Side-chain swaps in a nanobody against a DUF3224 domain-containing protein

The site on this DUF3224 domain-containing protein from Actinomycetes posed a problem of mixed chemistry. Its strands presented aromatic and aliphatic side chains, which are favorable to bury, beside acidic groups, which are costly to strip of water without a polar partner.

Target sequence: MTNTFTMRTWDEKVVSGPEDGPRYAHAHATFTYSGLIEGESACDYLLYYPGEGYTGSPQTAPGFERIEGSVDGRKGSFVIRHDVAYGADGIRGTFTVVEGSGTGELAGLSGTGTIGGVSETVNYTFDHRL

Starting nanobody (VHH): QVQLQESGGGLVQAGGSLRLSCAASGRTLSIITIGWFRQAPGKEREFVAAIMWSSDVTNYADSVKGRFTISRDNAKNTVYLQMNSLKPEDTAVYYCAASVTFPLIGPYEYWGQGTQVTVSS

Modelled complex:
């Protein structure tokens, strides 16, 4: 079983600061999940670019993501909070299920996970409890 | 390393169309994103559009949505920017750029030399 999510859309706009940095940007993204989590999601990030215009990466991109589908075959929706960092090896991050966000068969869902990758398809781990 | 070469710029009347090309060479398998940027005299360089190298995921600046379309021909290692309904405000030097690190907005490590687009009224 391979746990991945794949970017479907990405709509990023500067919300504060000059477009060629330093700046904050909002990105609204959608993803498709496969593996332990199956379904579709929408995520909203606030990206911080400390400088270097378009040659610099964002330093950090916290965000909230609502996932609709299933976890280990149990259907519902839930929200995760991302802590994401950018570096030379691509993205790495952790996430936590927002307490109380689960619906349907996912009511009471809790857990944490990790993400990592260098492309539009990202690997994740998810250690969850119901 | 990646090399990028733009072509297709020129002079066009307002309301007209141009198609820019960005030919990539070198370590093209490392490319994650190709983007187009532009810079008018006396202004900051601004983002125009980007496309993932391996998928059809795109991002557009609001000022060009509905008028510009970015596309890719994998067989030719080339990304295109189709620019329709051109306005004098679109006059700028257009640059293509490549990211080998992360999708869409950057960072962009490799840049072409630019191609001039001039839209007359």
């Amino acid at each position: 079983m391979t746990n991945t999510f794949t970017m479907r859309t990405w709509d990023e706009k500067v919300v504060s600061g000059p477009e060629d940095g330093p700046r904050y940007a909002h990105a609204h993204a959608t993803f498709t999940y496969s593996g332990l989590i199956e379904g579709e999601s929408a995520c909203d990030y606030l990206l911080y670019y400390p400088g270097e215009g378009y040659t610099g990466s964002p330093q950090t991109a916290p965000g909230f993501e609502r996932i609709e589908g299933s976890v280990d075959g149990r259907k519902g929706s839930f929200v995760i909070r991302h802590d994401v960092a950018y570096g030379a090896d691509g993205i790495r991050g952790t996430f936590t299920v927002v307490e109380g966000s689960g619906t349907g068969e996912l009511a009471g869902l809790s857990g944490t996970g990790t993400i990592g990758g260098v492309s539009e398809t990202v690997n994740y781990t998810f250690d969850h409890r119901l | 390393q990646v090399q990028l070469q733009e072509s297709g710029g020129g002079l066009v009347q307002a309301g007209g169309s141009l198609r820019l090309s960005c030919a990539a060479s070198g370590r093209t398998l490392s490319i994650i994103t190709i983007g187009w940027f532009r810079q008018a005299p006396g202004k900051e360089r601004e983002f125009v559009a980007a496309i993932m190298w391996s998928s059809d995921v795109t991002n557009y600046a609001d000022s060009v949505k509905g008028r510009f379309t970015i596309s890719r021909d994998n067989a030719k290692n080339t990304v295109y920017l189709q620019m329709n309904s051109l306005k004098p405000e679109d006059t700028a030097v257009y640059y293509c750029a490549a990211s080998v690190t992360f999708p869409l907005i950057g960072p962009y490590e490799y840049w072409g030399q630019g191609t001039q687009v001039t839209v007359s009224s």

All structures and changes in binding were computed, not measured. Residues were numbered sequentially along each chain, not by an antibody scheme. Every swap was in the nanobody, and each variant was compared with the working design, the best so far.

Initially, CDR3 lay against target Met7, Trp10, Tyr86, Ile91 and the loop from Tyr54 to Ser57. CDR2 met the target strand around Thr9 and reached Glu120, while framework Phe37, Phe47 and Trp111 surrounded target Tyr54.

1. With Ser54Asn + Ile105Trp, predicted binding came out far weaker than for the starting design. Ser54 in CDR2 had only grazed target Glu120, whereas Ile105 in CDR3 had rested on target Trp10. No reliable pose was obtained. The bulky indole may have been hard to accommodate, but the swaps were not separated, and both were dropped.

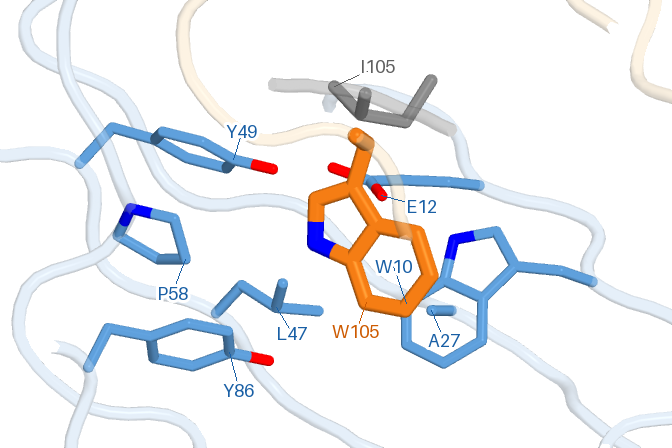
Ile105Trp laid onto the earlier pose near target Trp10, Glu12 and Leu47, with the old side chain gray, the new one orange and target residues blue. These views use one predicted model apiece and draw its polar contacts as dashes; the text follows the consensus of the predictions, so the two can differ.

2. Met52Arg + Pro107Tyr was predicted to be favorable for binding. In CDR2, Arg52 kept the methionine's packing against target Glu120 and added a salt bridge to it. In CDR3, Tyr107 covered target Thr55, Gly56 and Ser57, as proline had. Elsewhere, nanobody Leu104 gained target Pro58, while Lys65 lost its salt bridge to target Asp11. Charge pairing and a broader ring could each have helped, and both swaps entered the working design.

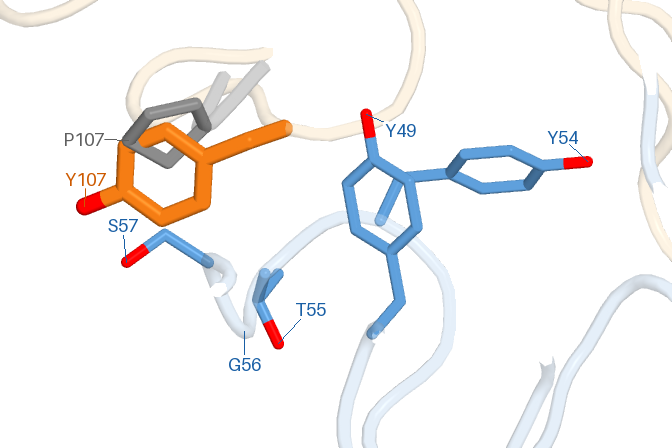
Pro107Tyr beside target Tyr49 and the loop from Tyr54 to Ser57.

3. Predicted affinity for the Tyr107Pro variant fell sharply. This reversal removed the aromatic ring from the target's Thr55 to Ser57 loop and left no dependable pose. Proline had been tolerated alongside Met52, so the result suggested that tyrosine mattered at least when Arg52 was present. Tyr107 was retained.

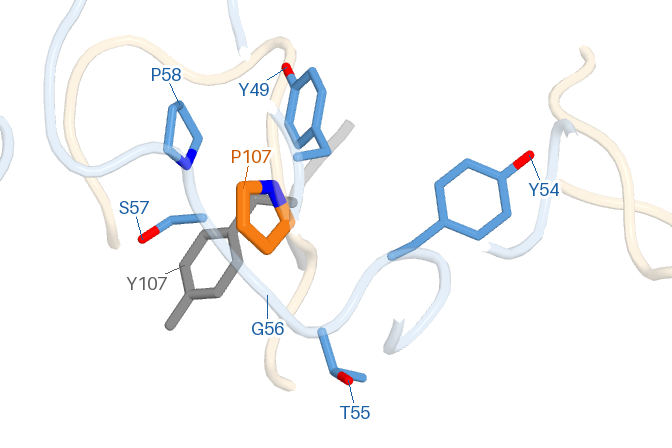
Tyr107Pro laid onto the earlier pose beside target Tyr49, Thr55, Gly56 and Ser57.

4. After Ile32Leu, computed affinity was essentially unchanged. This CDR1 residue brushed target Val118 and Glu120 as isoleucine, and Val118 and Ser119 as leucine. Such marginal contact probably gave little reason to prefer either isomer, and Ile32 stayed.

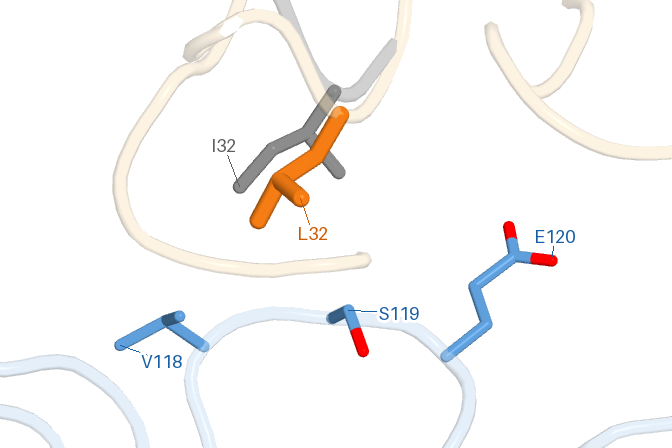
Ile32Leu next to target Val118, Ser119 and Glu120.

5. The Leu104Tyr + Tyr107Trp variant showed greatly reduced binding in the model. Leu104 in CDR3 had fitted against target Trp10, Pro58 and Tyr86, and Tyr107 against the Thr55 to Ser57 loop. The variant could not be placed with confidence. Enlarging both residues may have crowded the interface, and neither swap was kept.

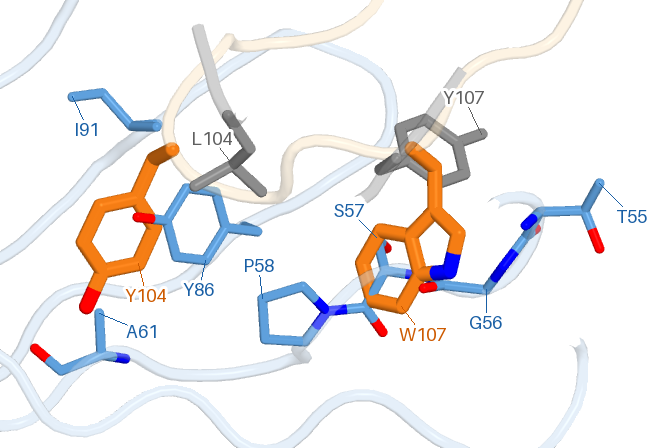
Leu104Tyr + Tyr107Trp laid onto the earlier pose near target Thr55, Ser57, Pro58 and Tyr86.

6. With Val57Thr + Tyr107Pro, modelled binding came out much weaker than for the working design. Val57 in CDR2 had contacted target Thr9, and threonine replaced one of its methyl groups with a hydroxyl. No trustworthy pose emerged. Tyr107Pro alone had already caused a large loss, so little could be learned about threonine. Both were discarded.

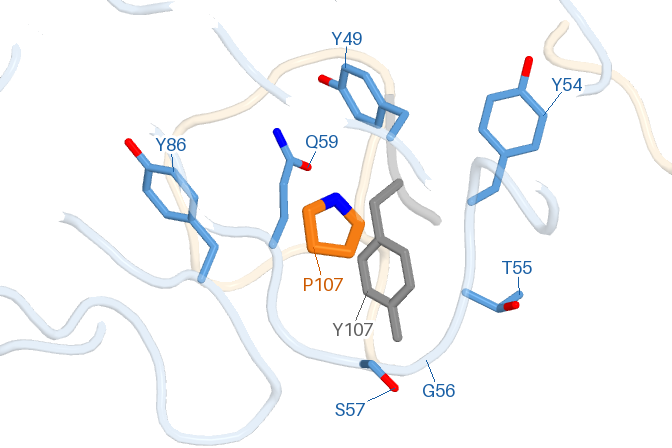
Tyr107Pro near target Tyr49, Tyr54, Ser57 and Tyr86.

7. Phe102Leu + Tyr108Leu was computed to be strongly unfavorable. In CDR3, Phe102 had lain against target Ser57, Tyr86, Gly87 and Gly90, and Tyr108 had formed a backbone-to-backbone hydrogen bond with target Tyr54. The pose became uncertain. Leucine offered less surface than either ring, which may have mattered at one position or both. The aromatics were retained.

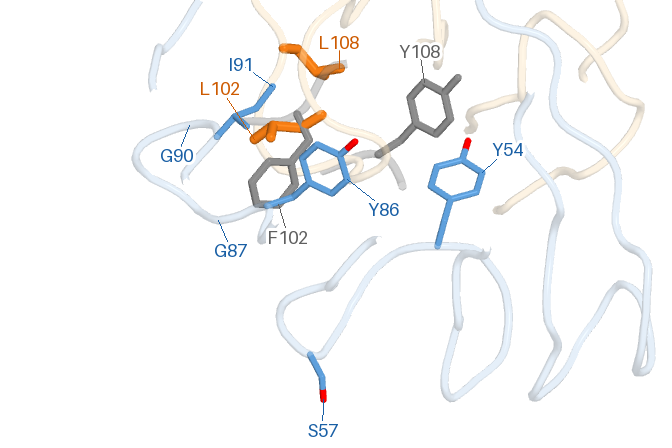
Phe102Leu + Tyr108Leu with target Tyr54, Ser57, Tyr86 and Ile91.

8. Predicted affinity for the Ile32Arg + Leu104Val variant dropped steeply. The swaps put a charge at the margin near target Val118 and Glu120 and shortened the side chain that had touched target Trp10, Pro58 and Tyr86. Valine may have lacked the reach, but without a reliable pose or separate variants the cause remained open. Neither was adopted.

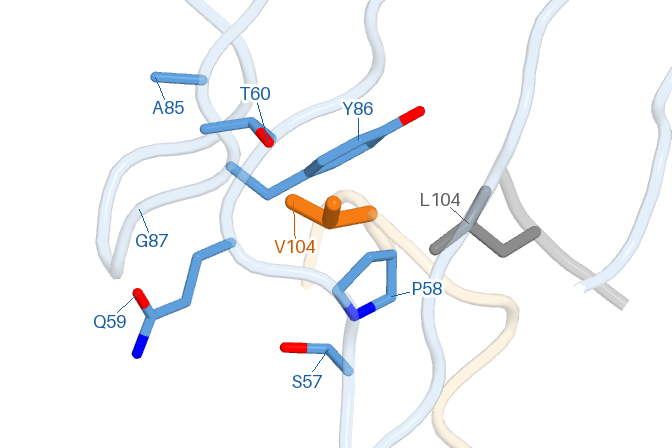
Leu104Val laid onto the earlier pose near target Ser57, Pro58 and Tyr86.

9. After Ser55Ile, computed affinity improved. Ser55 in CDR2 had scarcely reached target Glu120, whereas isoleucine packed against both Glu120 and Met7, although nanobody Val57 lost contact with target Thr9. This single swap probably helped by burying nonpolar surface on the methionine and the glutamate's methylene groups. It was carried forward.

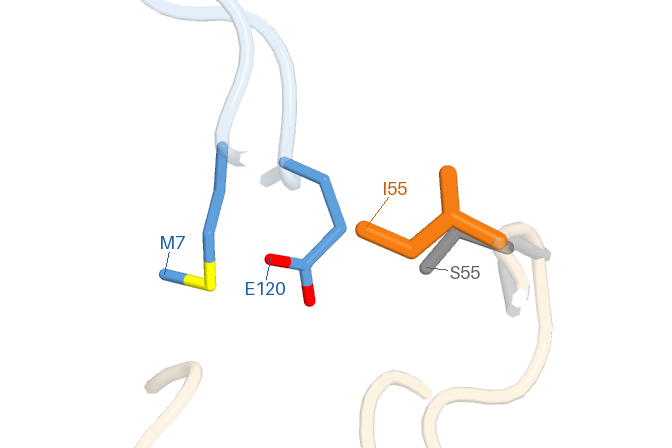
Ser55Ile beside target Met7 and Glu120.

10. The Arg52Asn + Ile55Thr variant showed a large loss of predicted binding. Both original residues had rested on target Met7 and Glu120, with Arg52 supplying the salt bridge. The shorter, polar replacements gave no credible pose. Loss of charge, of nonpolar surface, or of both could have been responsible, and the working design was left as it was.

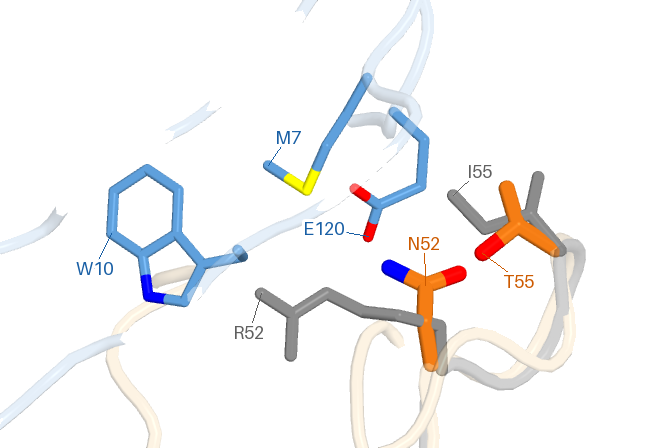
Arg52Asn + Ile55Thr laid onto the earlier pose near target Met7, Trp10 and Glu120.

11. With Ile55Lys + Asn59Glu, binding was predicted to be far weaker. Ile55 had covered target Met7 and Glu120, and Asn59 in CDR2 had hydrogen-bonded to the backbone of target Trp10. The resulting pose was unreliable. Lysine might have paired with Glu120, but it also brought charge to a partly nonpolar patch, and glutamate lacked asparagine's hydrogen-bond donor. Both swaps were set aside.

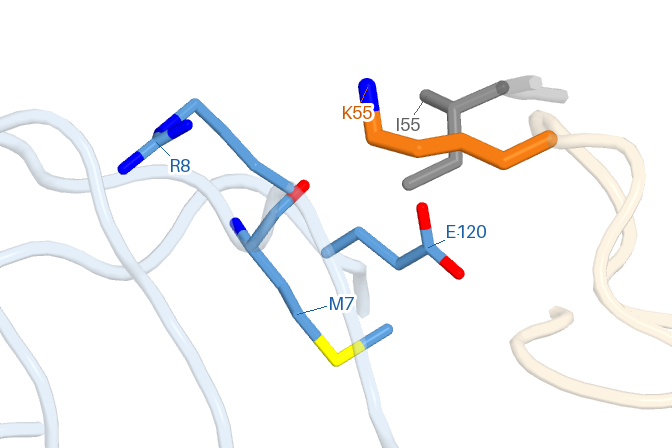
Ile55Lys near target Met7, Arg8 and Glu120.

12. Phe102Trp + Leu104Met was favorable in the model. Trp102 kept the phenylalanine's contacts with target Tyr86 and Ile91, left Ser57, Gly87 and Gly90, and reached Phe5, Met7, Trp10, Phe31 and Val122. Met104 stayed on target Trp10, gave up Leu47, Pro58 and Tyr86, and gained a hydrogen bond from its backbone to Glu12. Neighboring nanobody Pro103 took over the Leu47 contact. The indole appeared to fill a hydrophobic pocket, although its contribution was not isolated. Both swaps were kept.

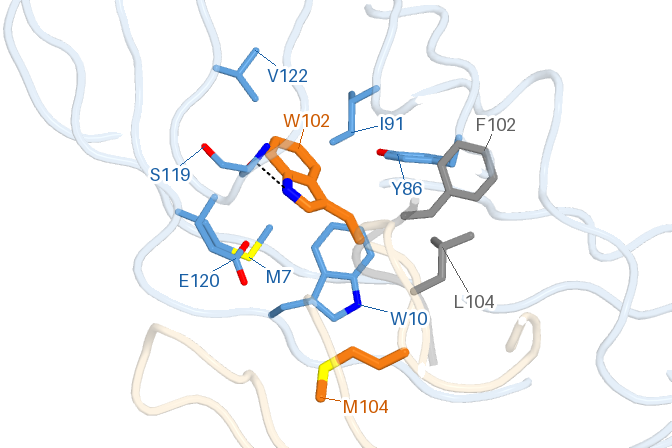
Phe102Trp + Leu104Met, with the old binder laid onto the new pose, among target Met7, Trp10, Tyr86, Ile91 and Val122.

13. Predicted affinity for the Val57Ile + Ile105Arg variant went up. Ile57 touched target Thr9 and Trp10, as valine had. Arg105 preserved the packing and backbone hydrogen bond with target Glu12, extended to Val14 and formed a salt bridge with Glu19. A long cationic side chain plausibly suited this acidic edge, though Ile57 may also have contributed. Both joined the working design.

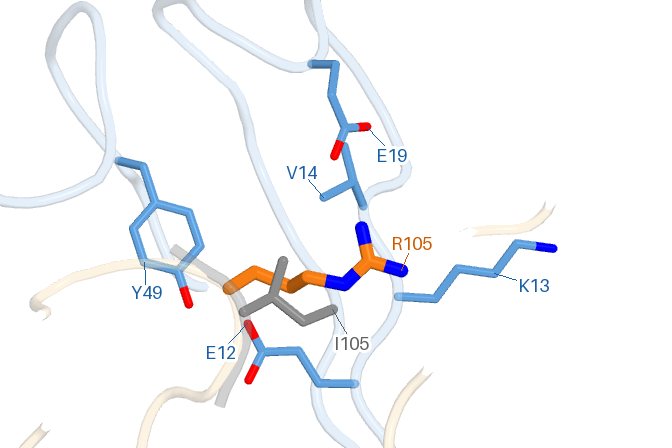
Ile105Arg beside target Glu12, Val14 and Glu19.

14. After Tyr108Glu, modelled affinity was greatly reduced. Tyr108 had bonded to target Tyr54 through its backbone, which glutamate could in principle also do, yet no convincing pose remained. The contacts did not explain this loss. The ring may have supported the shape of CDR3, or negative charge may have been unwelcome on an acidic target. Tyrosine stayed.

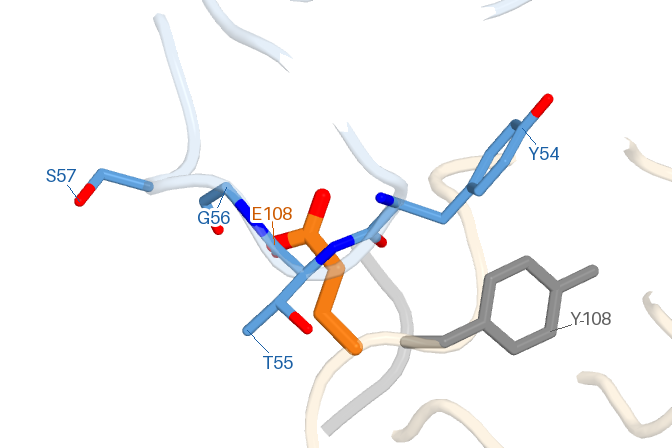
Tyr108Glu laid onto the earlier pose beside the target loop from Tyr54 to Ser57.

15. The Ile32Asn + Tyr108Gly variant showed much poorer computed binding. Ile32 had by then settled against target Ser119 and Glu120, whereas asparagine only skimmed these and Val118. Gly108 lost the backbone hydrogen bond to target Tyr54 and held no stable contact. Glycine's flexibility may have loosened CDR3, but the weaker CDR1 packing could also have counted. Neither swap was retained.

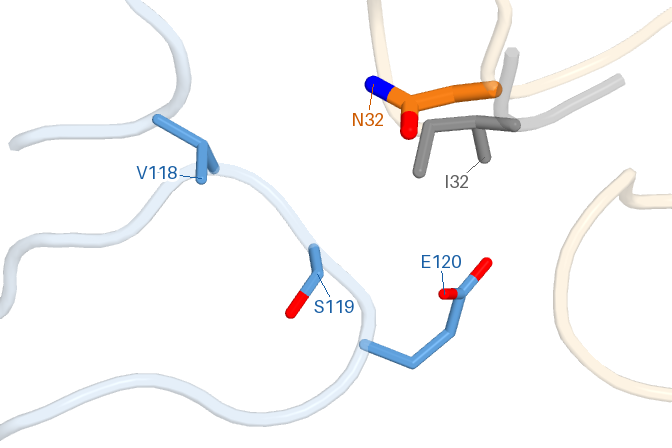
Ile32Asn next to target Val118, Ser119 and Glu120.

16. With Ile55Leu + Pro103Asp, predicted binding came out weaker than for the working design. Leu55 maintained the contact with target Glu120 and regained Met7. Pro103 in CDR3 had nestled against target Leu47, Tyr49 and Tyr86, but aspartate kept only Tyr49. New contacts from nanobody Thr101 to target Gly87 and from Trp102 to target Trp10 evidently did not compensate. A carboxylate on this nonpolar patch was the likelier cause, and both swaps were dropped.

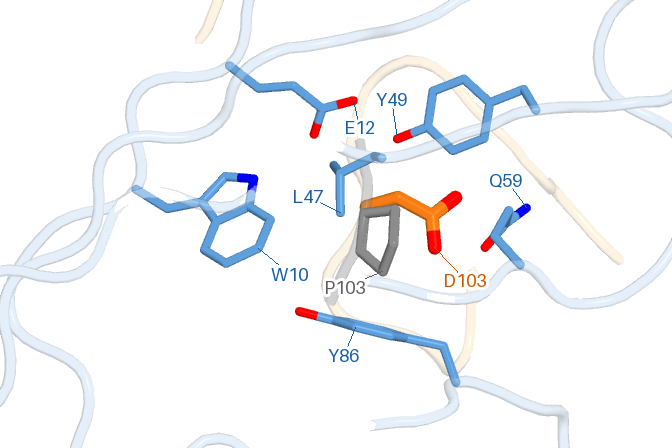
Pro103Asp among target Trp10, Leu47, Tyr49 and Tyr86.

The best design overall was variant 13, carrying Met52Arg + Ser55Ile + Val57Ile + Phe102Trp + Leu104Met + Ile105Arg + Pro107Tyr. Its interface was modelled with confidence, and its predicted binding was far stronger than that of the starting design.

Final sequence: QVQLQESGGGLVQAGGSLRLSCAASGRTLSIITIGWFRQAPGKEREFVAAIRWSIDITNYADSVKGRFTISRDNAKNTVYLQMNSLKPEDTAVYYCAASVTWPMRGYYEYWGQGTQVTVSS

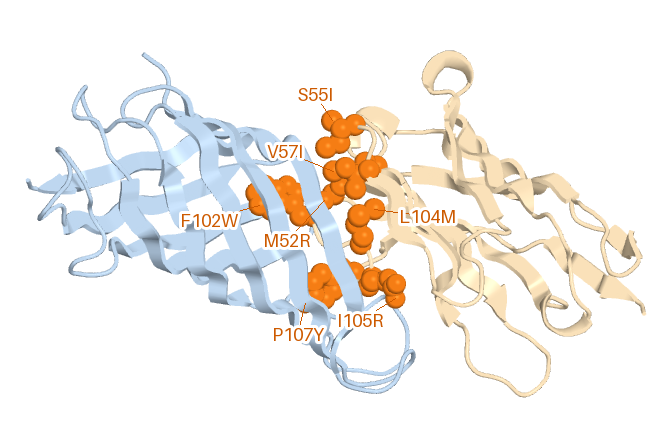
The final complex, with the target pale blue, the nanobody pale orange and side chains that differ from the start as orange spheres.

The predictions favored a hydrophobic CDR3 center flanked by positive charges. At the center, nanobody Trp102 filled the pocket lined by target Phe5, Met7, Trp10, Phe31, Tyr86, Ile91 and Val122, supported by compact, nonpolar Pro103 and flexible Met104. At the edges, Arg52 and Arg105 paired with target Glu120 and Glu19. Aliphatic residues suited CDR2 positions 55 and 57, and Asn59 bonded to the target backbone. Tyrosines at 107 and 108 held the target's Tyr54 loop together with the framework aromatics. Support was most direct for Ile55, Tyr107 and Tyr108, each tested by a single swap.

The predictions argued against glutamate at nanobody position 108 and against proline at 107 alongside Arg52. Less certainly, because the swaps came in pairs, they disfavored acids at 59 and 103, small polar residues at 52 and 55, a smaller side chain at 102, valine or tyrosine at 104, and tryptophan at 105 or 107.